The target is FAD assembly factor SdhE from Suttonella: MNPRLKWLCRRGMKELDLLMESYLQQDYPQASKARQVAFEKLLGYQDPLILDLLFGRERDADAEVQALIDILHDYQVAKAGE

The starting design is an antibody Fv: VH: QVQLVQSGAEVKKPGSSVKVSCKASGGSFSSHRISWVRQAPGQGLEWMGWIFAALRRTNYAQKFQGRVIITADESSNTAYMELNSLKSEDTAVYYCAKLFKQLSEEGFKVVLLGLDIWGQGTMVTVSS VL: DIVLTQTPLSLPVSLGDQASISCRSSQSLLNSDGNTFLHWYLQKPGQSPKLLIYKVSDRASGVPDRFSGSGSGTDFTLKISRVEAEDLGVYFCSQVGKKLRITFGAGTKLELK

Structure prediction before any mutation:
């Protein structure tokens, strides 16, 4: 696991930290280069924008970042629907 | 608006395999779950499984485990359902459909709803 | 897997009638979060199924308010207050369960007398 990316996943909000770290650990290593770049781009956003994207208040014009947001939503399905 | 367009009708011999395609247009499907559902003539609906292509995850109904393979090609925005060792009782219309999800008010919870977008169906006839 | 039992299997009506379709599950569909993922579909002749009602009672986009869903636990009902010709077809209940596994009822055919 890339230590820099792990550090960037720590946003100081429990749910957001767990979400970002889960993706970095579980799916980032097998993701396409384009998706890896999109995740690193997302980690560069300020937290209010990340939350607006996750809450569906905004959609990102970058289709790869928006696809990643949709993937991150799916991480929460196991908690809500099970 | 996302649309799901399926490959054309097929006629197959018993013992062979069929692979039905489901192409999404008007949006990406790889970040959503695509289910396959079949309907034998005059019969009800039967869920076969789903794929979440972005995370390479599948889940198969017990009845089809070992006979069905659901795959996806993200570059072509297309999902596939392959059914092996065909029998006459596999004669059916095969649908792909997208599982609708809705964000909860808090944004960290996702509520799963029904299948909101369906393909037009693909008739597969298995006869000797 | 969860079994959904629909009654009746065939429901002959006249246009303008009220119609009522029952769906019973083999176990409670109430999740620990308070949600119930019980849905209804309409399949018109020669067409793909279409989502009609989700989460017991919520109408899908474009579904007229003459359709209403109700119920809890194991017993669910779809009602049509005044049947129109466009409502004819087969109605399926469905549930989305653990690990997002899906099952369907056998269907109820709404047809003219």
């Amino acid at each position: 696991m890339n230590p820099r990316l792990k550090w960037l996943c720590r946003r100081g909000m429990k749910e957001l930290d767990l979400l970002m770290e889960s993706y970095l650990q579980q799916d980032y290593p097998q993701a396409s280069k384009a998706r890896q770049v999109a995740f690193e781009k997302l980690l560069g956003y300020q937290d209010p924008l990340i939350l607006d994207l996750l809450f569906g208040r905004e959609r990102d014009a970058d289709a790869e970042v928006q696809a990643l947001i949709d993937i991150l939503h799916d991480y929460q399905v196991a908690k809500a629907g099970e | 608006q996302v649309q799901l367009v399926q490959s054309g009708a097929e006629v197959k011999k018993p013992g062979s395999s069929v692979k039905v395609s489901c192409k999404a247009s008007g949006g990406s499907f790889s970040s959503h779950r695509i289910s396959w559902v079949r309907q034998a003539p005059g019969q009800g609906l039967e869920w076969m499984g789903w794929i979440f292509a972005a995370l390479r995850r599948t889940n198969y109904a017990q009845k089809f485990q070992g006979r069905v393979i659901i795959t996806a090609d993200e570059s072509s925005n297309t999902a596939y359902m392959e059914l092996n060792s065909l029998k006459s009782e596999d004669t059916a219309v095969y649908y792909c459909a997208k599982l609708f999800k809705q964000l909860s008010e808090e944004g960290f919870k996702v509520v799963l709803l029904g299948l909101d977008i369906w393909g037009q169906g693909t008739m597969v006839t298995v006869s000797s | 897997d969860i079994v959904l039992t629909q009654t009746p299997l065939s429901l002959p009506v006249s246009l303008g009638d009220q119609a009522s379709i029952s769906c019973r599950s083999s176990q409670s569909l109430l999740n620990s979060d308070g949600n119930t993922f019980l849905h209804w579909y309409l399949q018109k002749p020669g067409q793909s199924p279409k989502l009609l009602i989700y989460k017991v009672s919520d109408r899908a986009s474009g579904v007229p308010d003459r359709f209403s869903g109700s119920g809890s636990g194991t017993d669910f009902t779809l009602k049509i207050s005044r049947v129109e010709a466009e409502d004819l077809g087969v109605y399926f209940c469905s549930q989305v369960g653990k690990k997002l596994r899906i099952t369907f009822g056998a269907g109820t055919k709404l047809e003219l007398k």

Binder residues are marked HC (heavy chain) or LC (light chain) and numbered sequentially along each chain. Unmarked residues belong to the target.

The site is mostly helical. At the start, HC Phe108 in CDR-H3 lies against Glu15, Leu19, Leu51, Leu54 and Phe55, while other residues of that loop meet Asp70, His73 and Val77. CDR-H2 covers Ile71, and HC Arg33 and HC Arg57 form salt bridges with Asp74 and Asp27, respectively.

All structures and binding effects here, however plausible, are computed rather than measured. Each variant is compared with the parent sequence, the best design up to that point.

## HC L55M and HC K109R

Applied to the parent sequence, HC L55M with HC K109R is predicted to disfavor binding. In the parent, HC Leu55 of CDR-H2 rests against Asp27, Ile71 and Tyr75, and HC Lys109 of CDR-H3 only grazes Gln76. The variant cannot be placed reliably on the target, so its contacts are unknown. Both replacements are dropped.

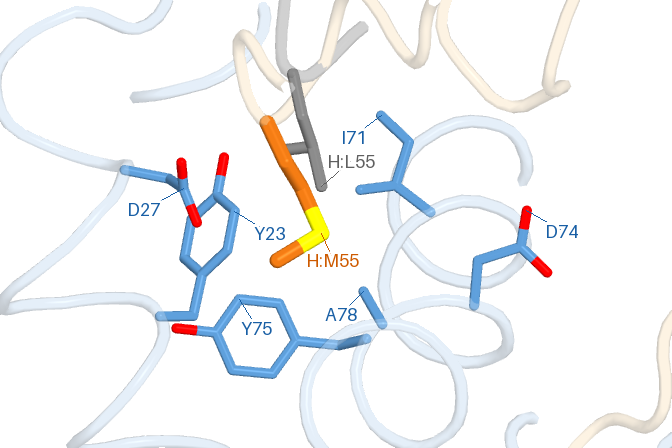
HC L55M near Asp27, Ile71 and Tyr75, with the old side chain gray, the new one orange and target residues blue. Here and below, any dashes link polar atoms that lie close in one sampled model; the description keeps to bonds found in a majority of the models.

## HC L103K

Consider HC L103K, in CDR-H3. Relative to the parent sequence, predicted affinity is lowered. The leucine lies against His73, whereas the lysine hydrogen-bonds to the backbone of Phe55, and HC Val110 loses Val77. One polar bond apparently does not repay the lost nonpolar contact, and leucine stays.

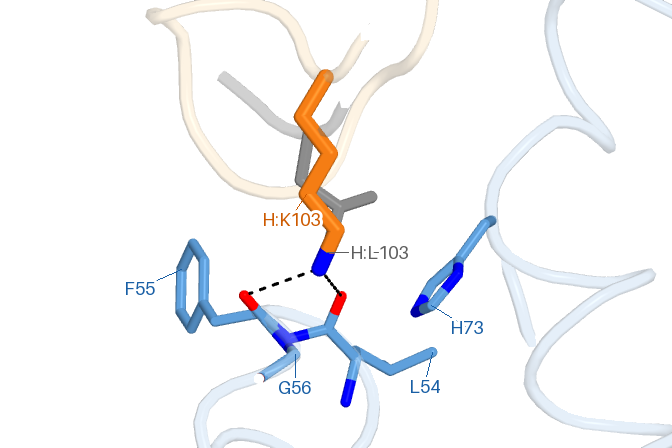
HC L103K with Leu54, Phe55 and His73.

## HC R56S and HC L112W

The model suggests that HC R56S with HC L112W leaves affinity lower than before. HC Arg56 in CDR-H2 originally brushes Gln30, and HC Leu112 in CDR-H3 sits against Val77. Tryptophan may be too bulky there, but the variant has no trustworthy pose and either replacement could be responsible. Neither is kept.

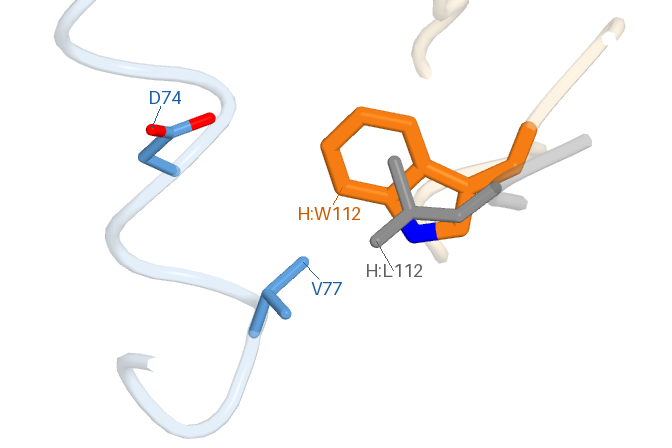
HC L112W beside Asp74 and Val77.

## HC L55E

The HC L55E variant's modelled grip on the target is looser than before, and its position on the target is uncertain. Glutamate would bring a negative charge next to Asp27 and remove leucine's greasy contact with Ile71 and Tyr75. Together with the methionine variant, this hints that leucine's shape suits the spot, and it is retained.

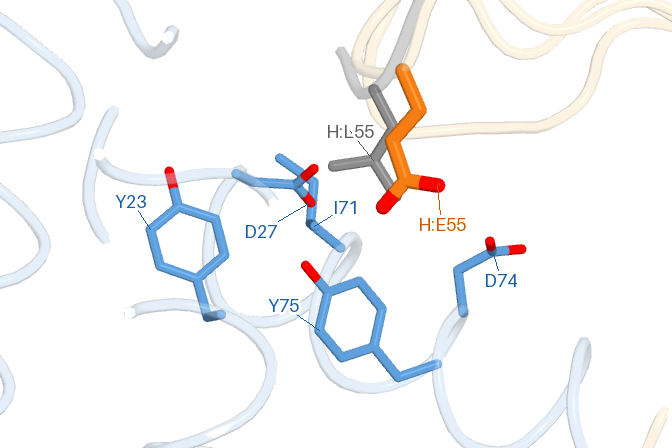
HC L55E among Asp27, Ile71 and Tyr75.

## HC F100N and HC F108W

HC F100N with HC F108W, both in CDR-H3, probably makes a better binder, according to the prediction. HC position 100 has no lasting target contact with either side chain. HC Trp108 keeps all the phenylalanine's partners, adds Met13 and Leu16, and hydrogen-bonds through its backbone to Gln76. HC Leu103 also reaches Gln76, though HC Leu55 loses Tyr75.

The larger ring plausibly fills this hydrophobic patch more completely, but the two replacements cannot be credited separately. Both enter the parent sequence.

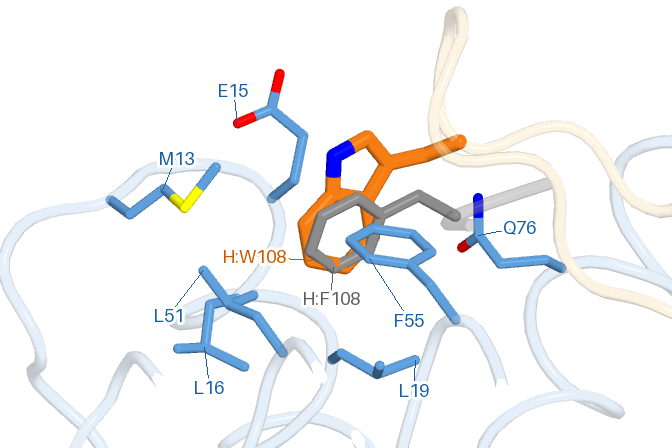
HC F108W with Met13, Leu16, Leu19, Leu51, Phe55 and Gln76.

## LC D33N

Predicted affinity after LC D33N is improved. The CDR-L1 aspartate only skims Ala80, while asparagine hydrogen-bonds to the backbone of Lys79. An amide can donate a hydrogen bond where a carboxylate cannot, which likely suits the exposed carbonyls at the end of this target helix. HC Lys101 gains a salt bridge to Asp74 as HC Arg57 loses one, and HC Glu74 parts from Arg35. The replacement is carried forward.

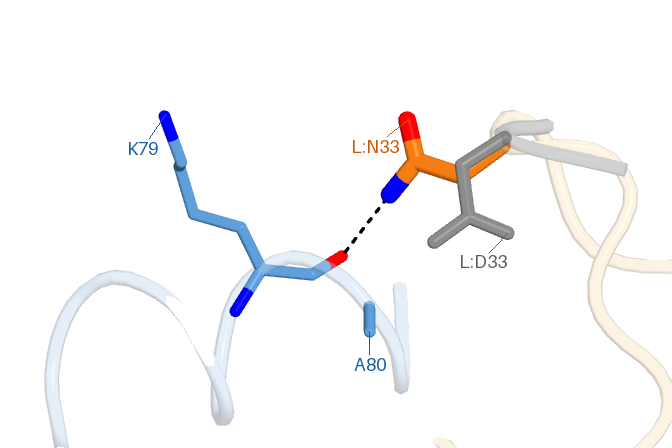
LC D33N beside Lys79 and Ala80, with the old binder laid onto the new pose.

## HC F29I

Applied to the parent sequence, HC F29I favors binding in the model. Neither side chain at this CDR-H1 position holds a contact with the target, but nearby HC Ser31 gains a hydrogen bond to Asp70. The effect may be indirect, through how the loop settles. Isoleucine joins the parent sequence.

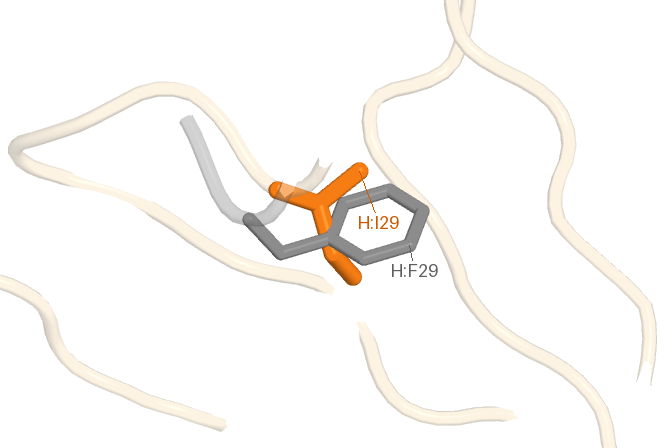
HC F29I, with no target residue close enough to draw.

## HC S104P and LC F37P

Consider HC S104P with LC F37P. Relative to the parent sequence, computed affinity is sharply lowered. In CDR-H3, proline turns a glancing contact with Phe55 into a closer one, but HC Leu103 loses Phe55 and Gln76, and HC Lys101 loses its salt bridge to Asp74. In CDR-L1, proline gives up the phenylalanine's contact with Ala80. Either proline could distort its loop, and both are discarded.

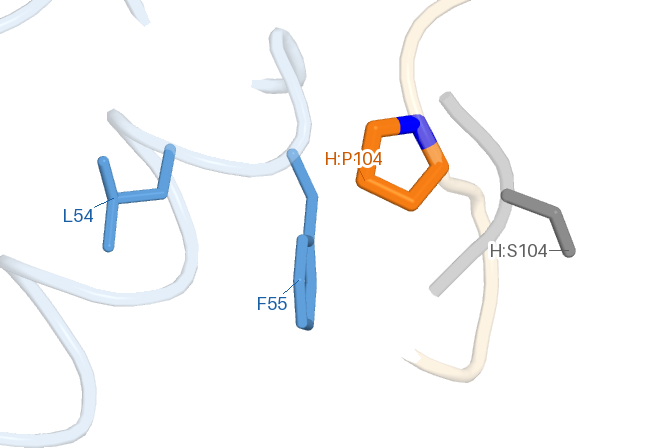
HC S104P next to Leu54 and Phe55.

## LC N35I

The model suggests that LC N35I leaves affinity much lower than before. This CDR-L1 asparagine hydrogen-bonds to the backbone of Ala80. An isoleucine side chain cannot do so, and it stays clear of the target. HC Val110 also loses Ala80, and HC Trp108 loses its packing against Gln76. The amide appears to help anchor the helix end, and it stays.

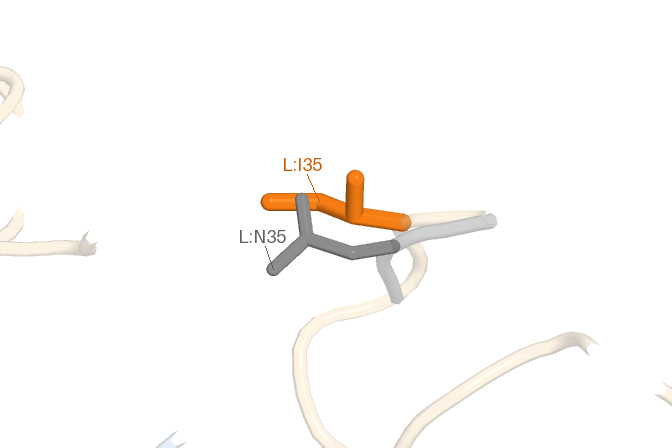
LC N35I, with the old binder laid onto the new pose and no target residue close enough to draw.

## LC F37L

The LC F37L variant's predicted grip is looser than before. Phenylalanine lies against Ala80, whereas leucine only brushes Ala80 and Gly81. As with proline here, a smaller side chain seems unable to replace the ring's broad surface. The parent sequence stands.

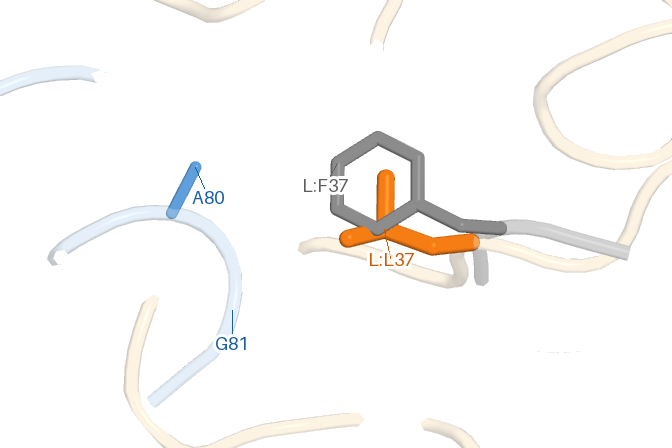
LC F37L beside Ala80 and Gly81.

## LC L38F

LC L38F is modelled as probably a worse binder. Neither residue engages the target, yet the hydrogen bond from LC Asn35 to Ala80 disappears. The bulkier ring may nudge CDR-L1 out of position, and it is not adopted.

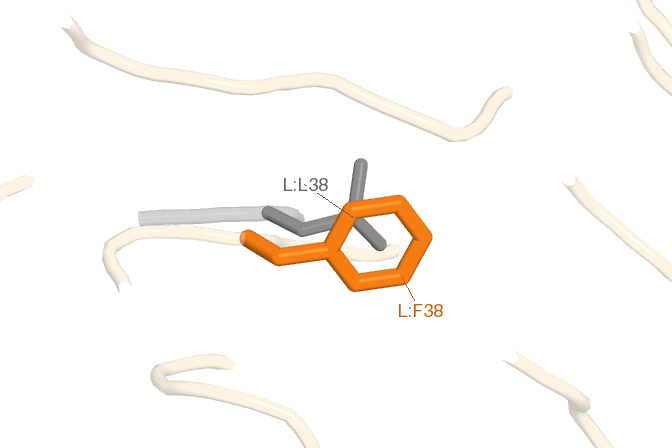
LC L38F, with no target residue close enough to draw.

## HC L99I and HC Q102K

Computed affinity after HC L99I with HC Q102K is greatly reduced. These CDR-H3 positions make no persistent target contact before or after. However, HC Lys101 loses its salt bridge to Asp74, HC Trp108 its packing against Gln76, and HC Val110 its contact with Ala80. A change in loop shape could explain this. Both replacements are dropped.

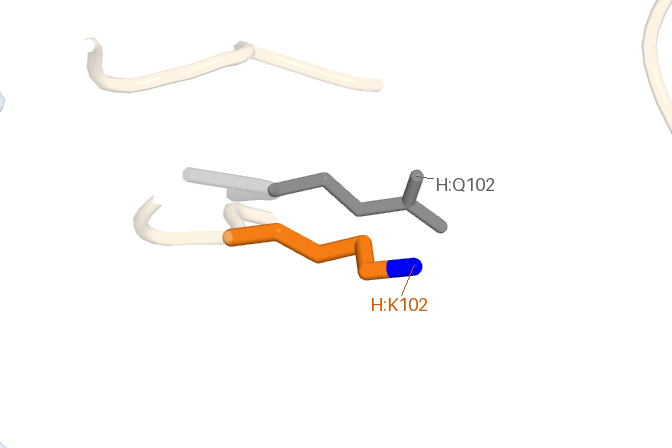
HC Q102K, with no target residue close enough to draw.

## HC W108Y

Applied to the parent sequence, HC W108Y is predicted to disfavor binding strongly. Tyrosine keeps Glu15, Phe55 and Gln76, including the backbone hydrogen bond, but loses Leu16, Leu19, Leu51 and Leu54. Its smaller ring and polar hydroxyl seem a poor match for this leucine cluster. Tryptophan is retained.

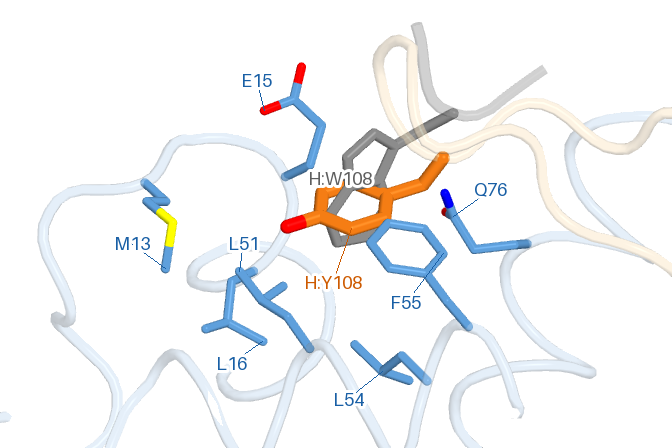
HC W108Y with Glu15, Leu16, Leu51, Leu54, Phe55 and Gln76.

## LC G97Y

Consider LC G97Y, in CDR-L3. Relative to the parent sequence, modelled affinity is lowered. Tyrosine presses against Gly81, which the glycine hardly reaches, and LC Lys99 gains a backbone hydrogen bond there. Meanwhile CDR-H3 loses the HC Lys101 salt bridge to Asp74 and some packing against Gln76 and Val77. Gains at the edge apparently fail to offset losses at the center, so glycine stays.

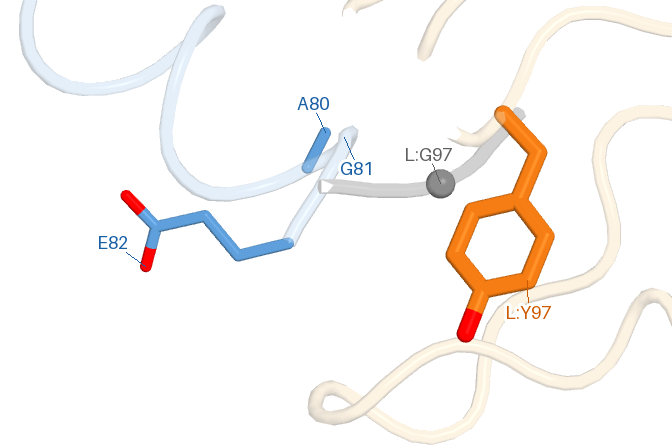
LC G97Y with Ala80, Gly81 and Glu82.

## HC Q102K and HC G107E

The model suggests that HC Q102K with HC G107E leaves affinity far lower than before. Neither position binds the target directly in either design. Salt bridges from HC Arg57 to Asp27 and HC Lys101 to Asp74 are lost, although HC Glu74 regains Arg35. HC Q102K is suspect, since both variants carrying it fare poorly, but losing a flexible glycine beside HC Trp108 could also matter. Neither is kept.

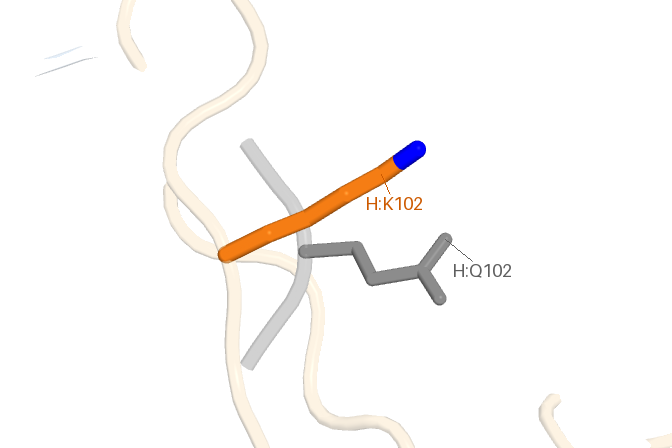
HC Q102K in this variant, with no target residue close enough to draw.

## LC N31H and LC T36D

With LC N31H and LC T36D, both in CDR-L1, the predicted grip is much looser than before. LC Asn31 hydrogen-bonds to the backbone of Ala80 and touches Glu82, while histidine merely skims Ala78, Lys79 and Ala80. LC position 36 stays off the target. The whole pose shifts, separating HC Ser31 from its hydrogen bond with Asp70 and HC Phe52 from Ile71. The lost amide is a plausible but unproven cause, and both replacements are rejected.

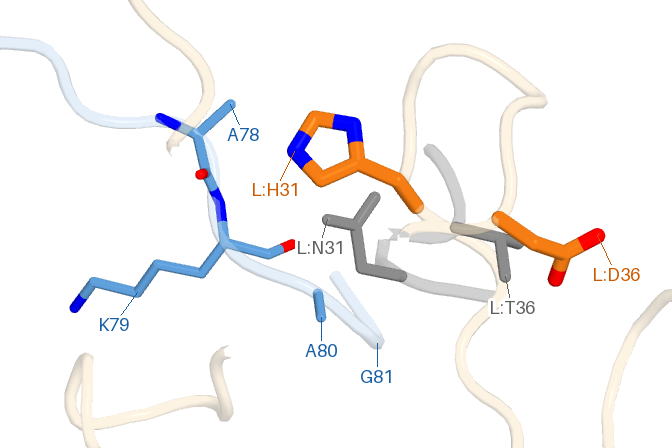
LC N31H and LC T36D with Ala78 through Gly81, the old binder laid onto the new pose.

## HC F52R

HC F52R is probably a much worse binder, by prediction. The CDR-H2 phenylalanine covers Ile71 and Asp74. Arginine forms a salt bridge with Asp74 and a hydrogen bond to the backbone of Asp70, but abandons Ile71. Since HC Arg33 and HC Lys101 already pair with Asp74 in the parent, another positive charge may be worth less than the hydrophobic cover. Phenylalanine stays.

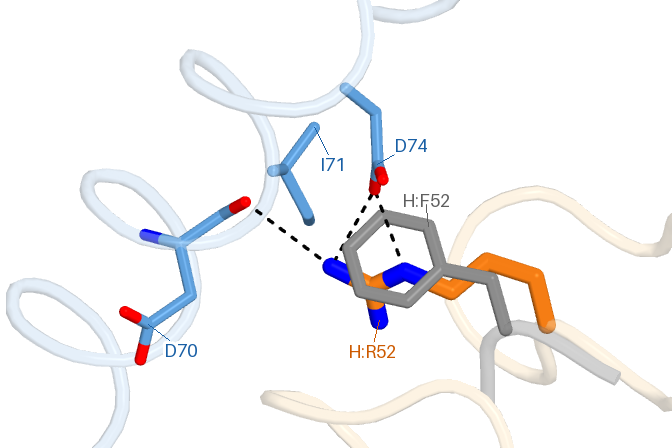
HC F52R with Asp70, Ile71 and Asp74.

## HC V110I

Predicted affinity after HC V110I is markedly reduced. Both side chains meet Val77 and Ala80, but HC Trp108 loses its packing against Gln76. The extra carbon may crowd a snug fit, although the contacts do not explain so large a drop. Valine remains.

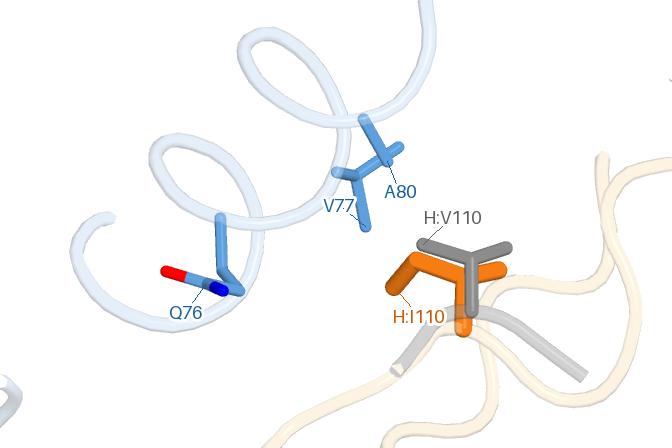
HC V110I with Gln76, Val77 and Ala80.

## The resulting design

The best design carries HC F29I, HC F100N, HC F108W and LC D33N. It is predicted to bind far better than the starting design, with a confidently modelled interface.

Its sequence is: VH: QVQLVQSGAEVKKPGSSVKVSCKASGGSISSHRISWVRQAPGQGLEWMGWIFAALRRTNYAQKFQGRVIITADESSNTAYMELNSLKSEDTAVYYCAKLNKQLSEEGWKVVLLGLDIWGQGTMVTVSS VL: DIVLTQTPLSLPVSLGDQASISCRSSQSLLNSNGNTFLHWYLQKPGQSPKLLIYKVSDRASGVPDRFSGSGSGTDFTLKISRVEAEDLGVYFCSQVGKKLRITFGAGTKLELK

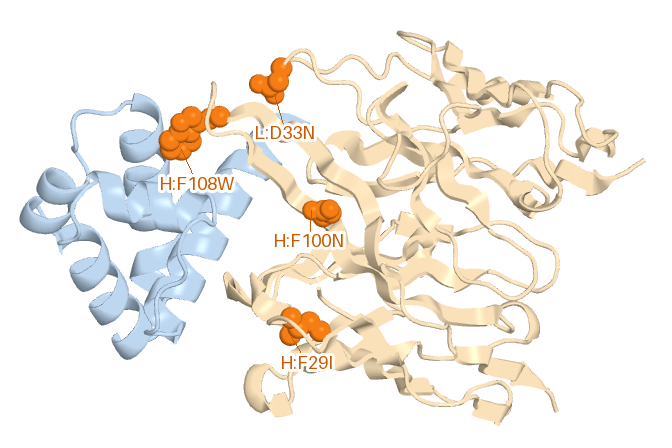
The final complex, with the target pale blue, the binder pale orange and side chains that differ from the start as orange spheres.

The predictions favor a large aromatic side chain, tryptophan at HC 108, against Leu16, Leu19, Leu51, Leu54 and Phe55. Along the target's last helix they favor nonpolar contacts: HC Phe52 and HC Leu55 at Ile71, HC Leu103 at His73 and Gln76, and HC Val110 at Val77 and Ala80. HC Arg33 and HC Lys101 answer the charge of Asp74, and HC Arg57 that of Asp27. At the helix end, asparagines at LC 31, 33 and 35 bond to the backbone of Lys79 and Ala80, with the ring of LC Phe37 alongside.

The predictions argue against trading hydrophobic contacts for charges, removing those amides, shrinking the aromatic side chains, or adding bulk at HC 110, LC 38 or LC 97. They also call for care at loop positions that never touch the target, where replacements can strengthen or disturb the contacts made by their neighbors.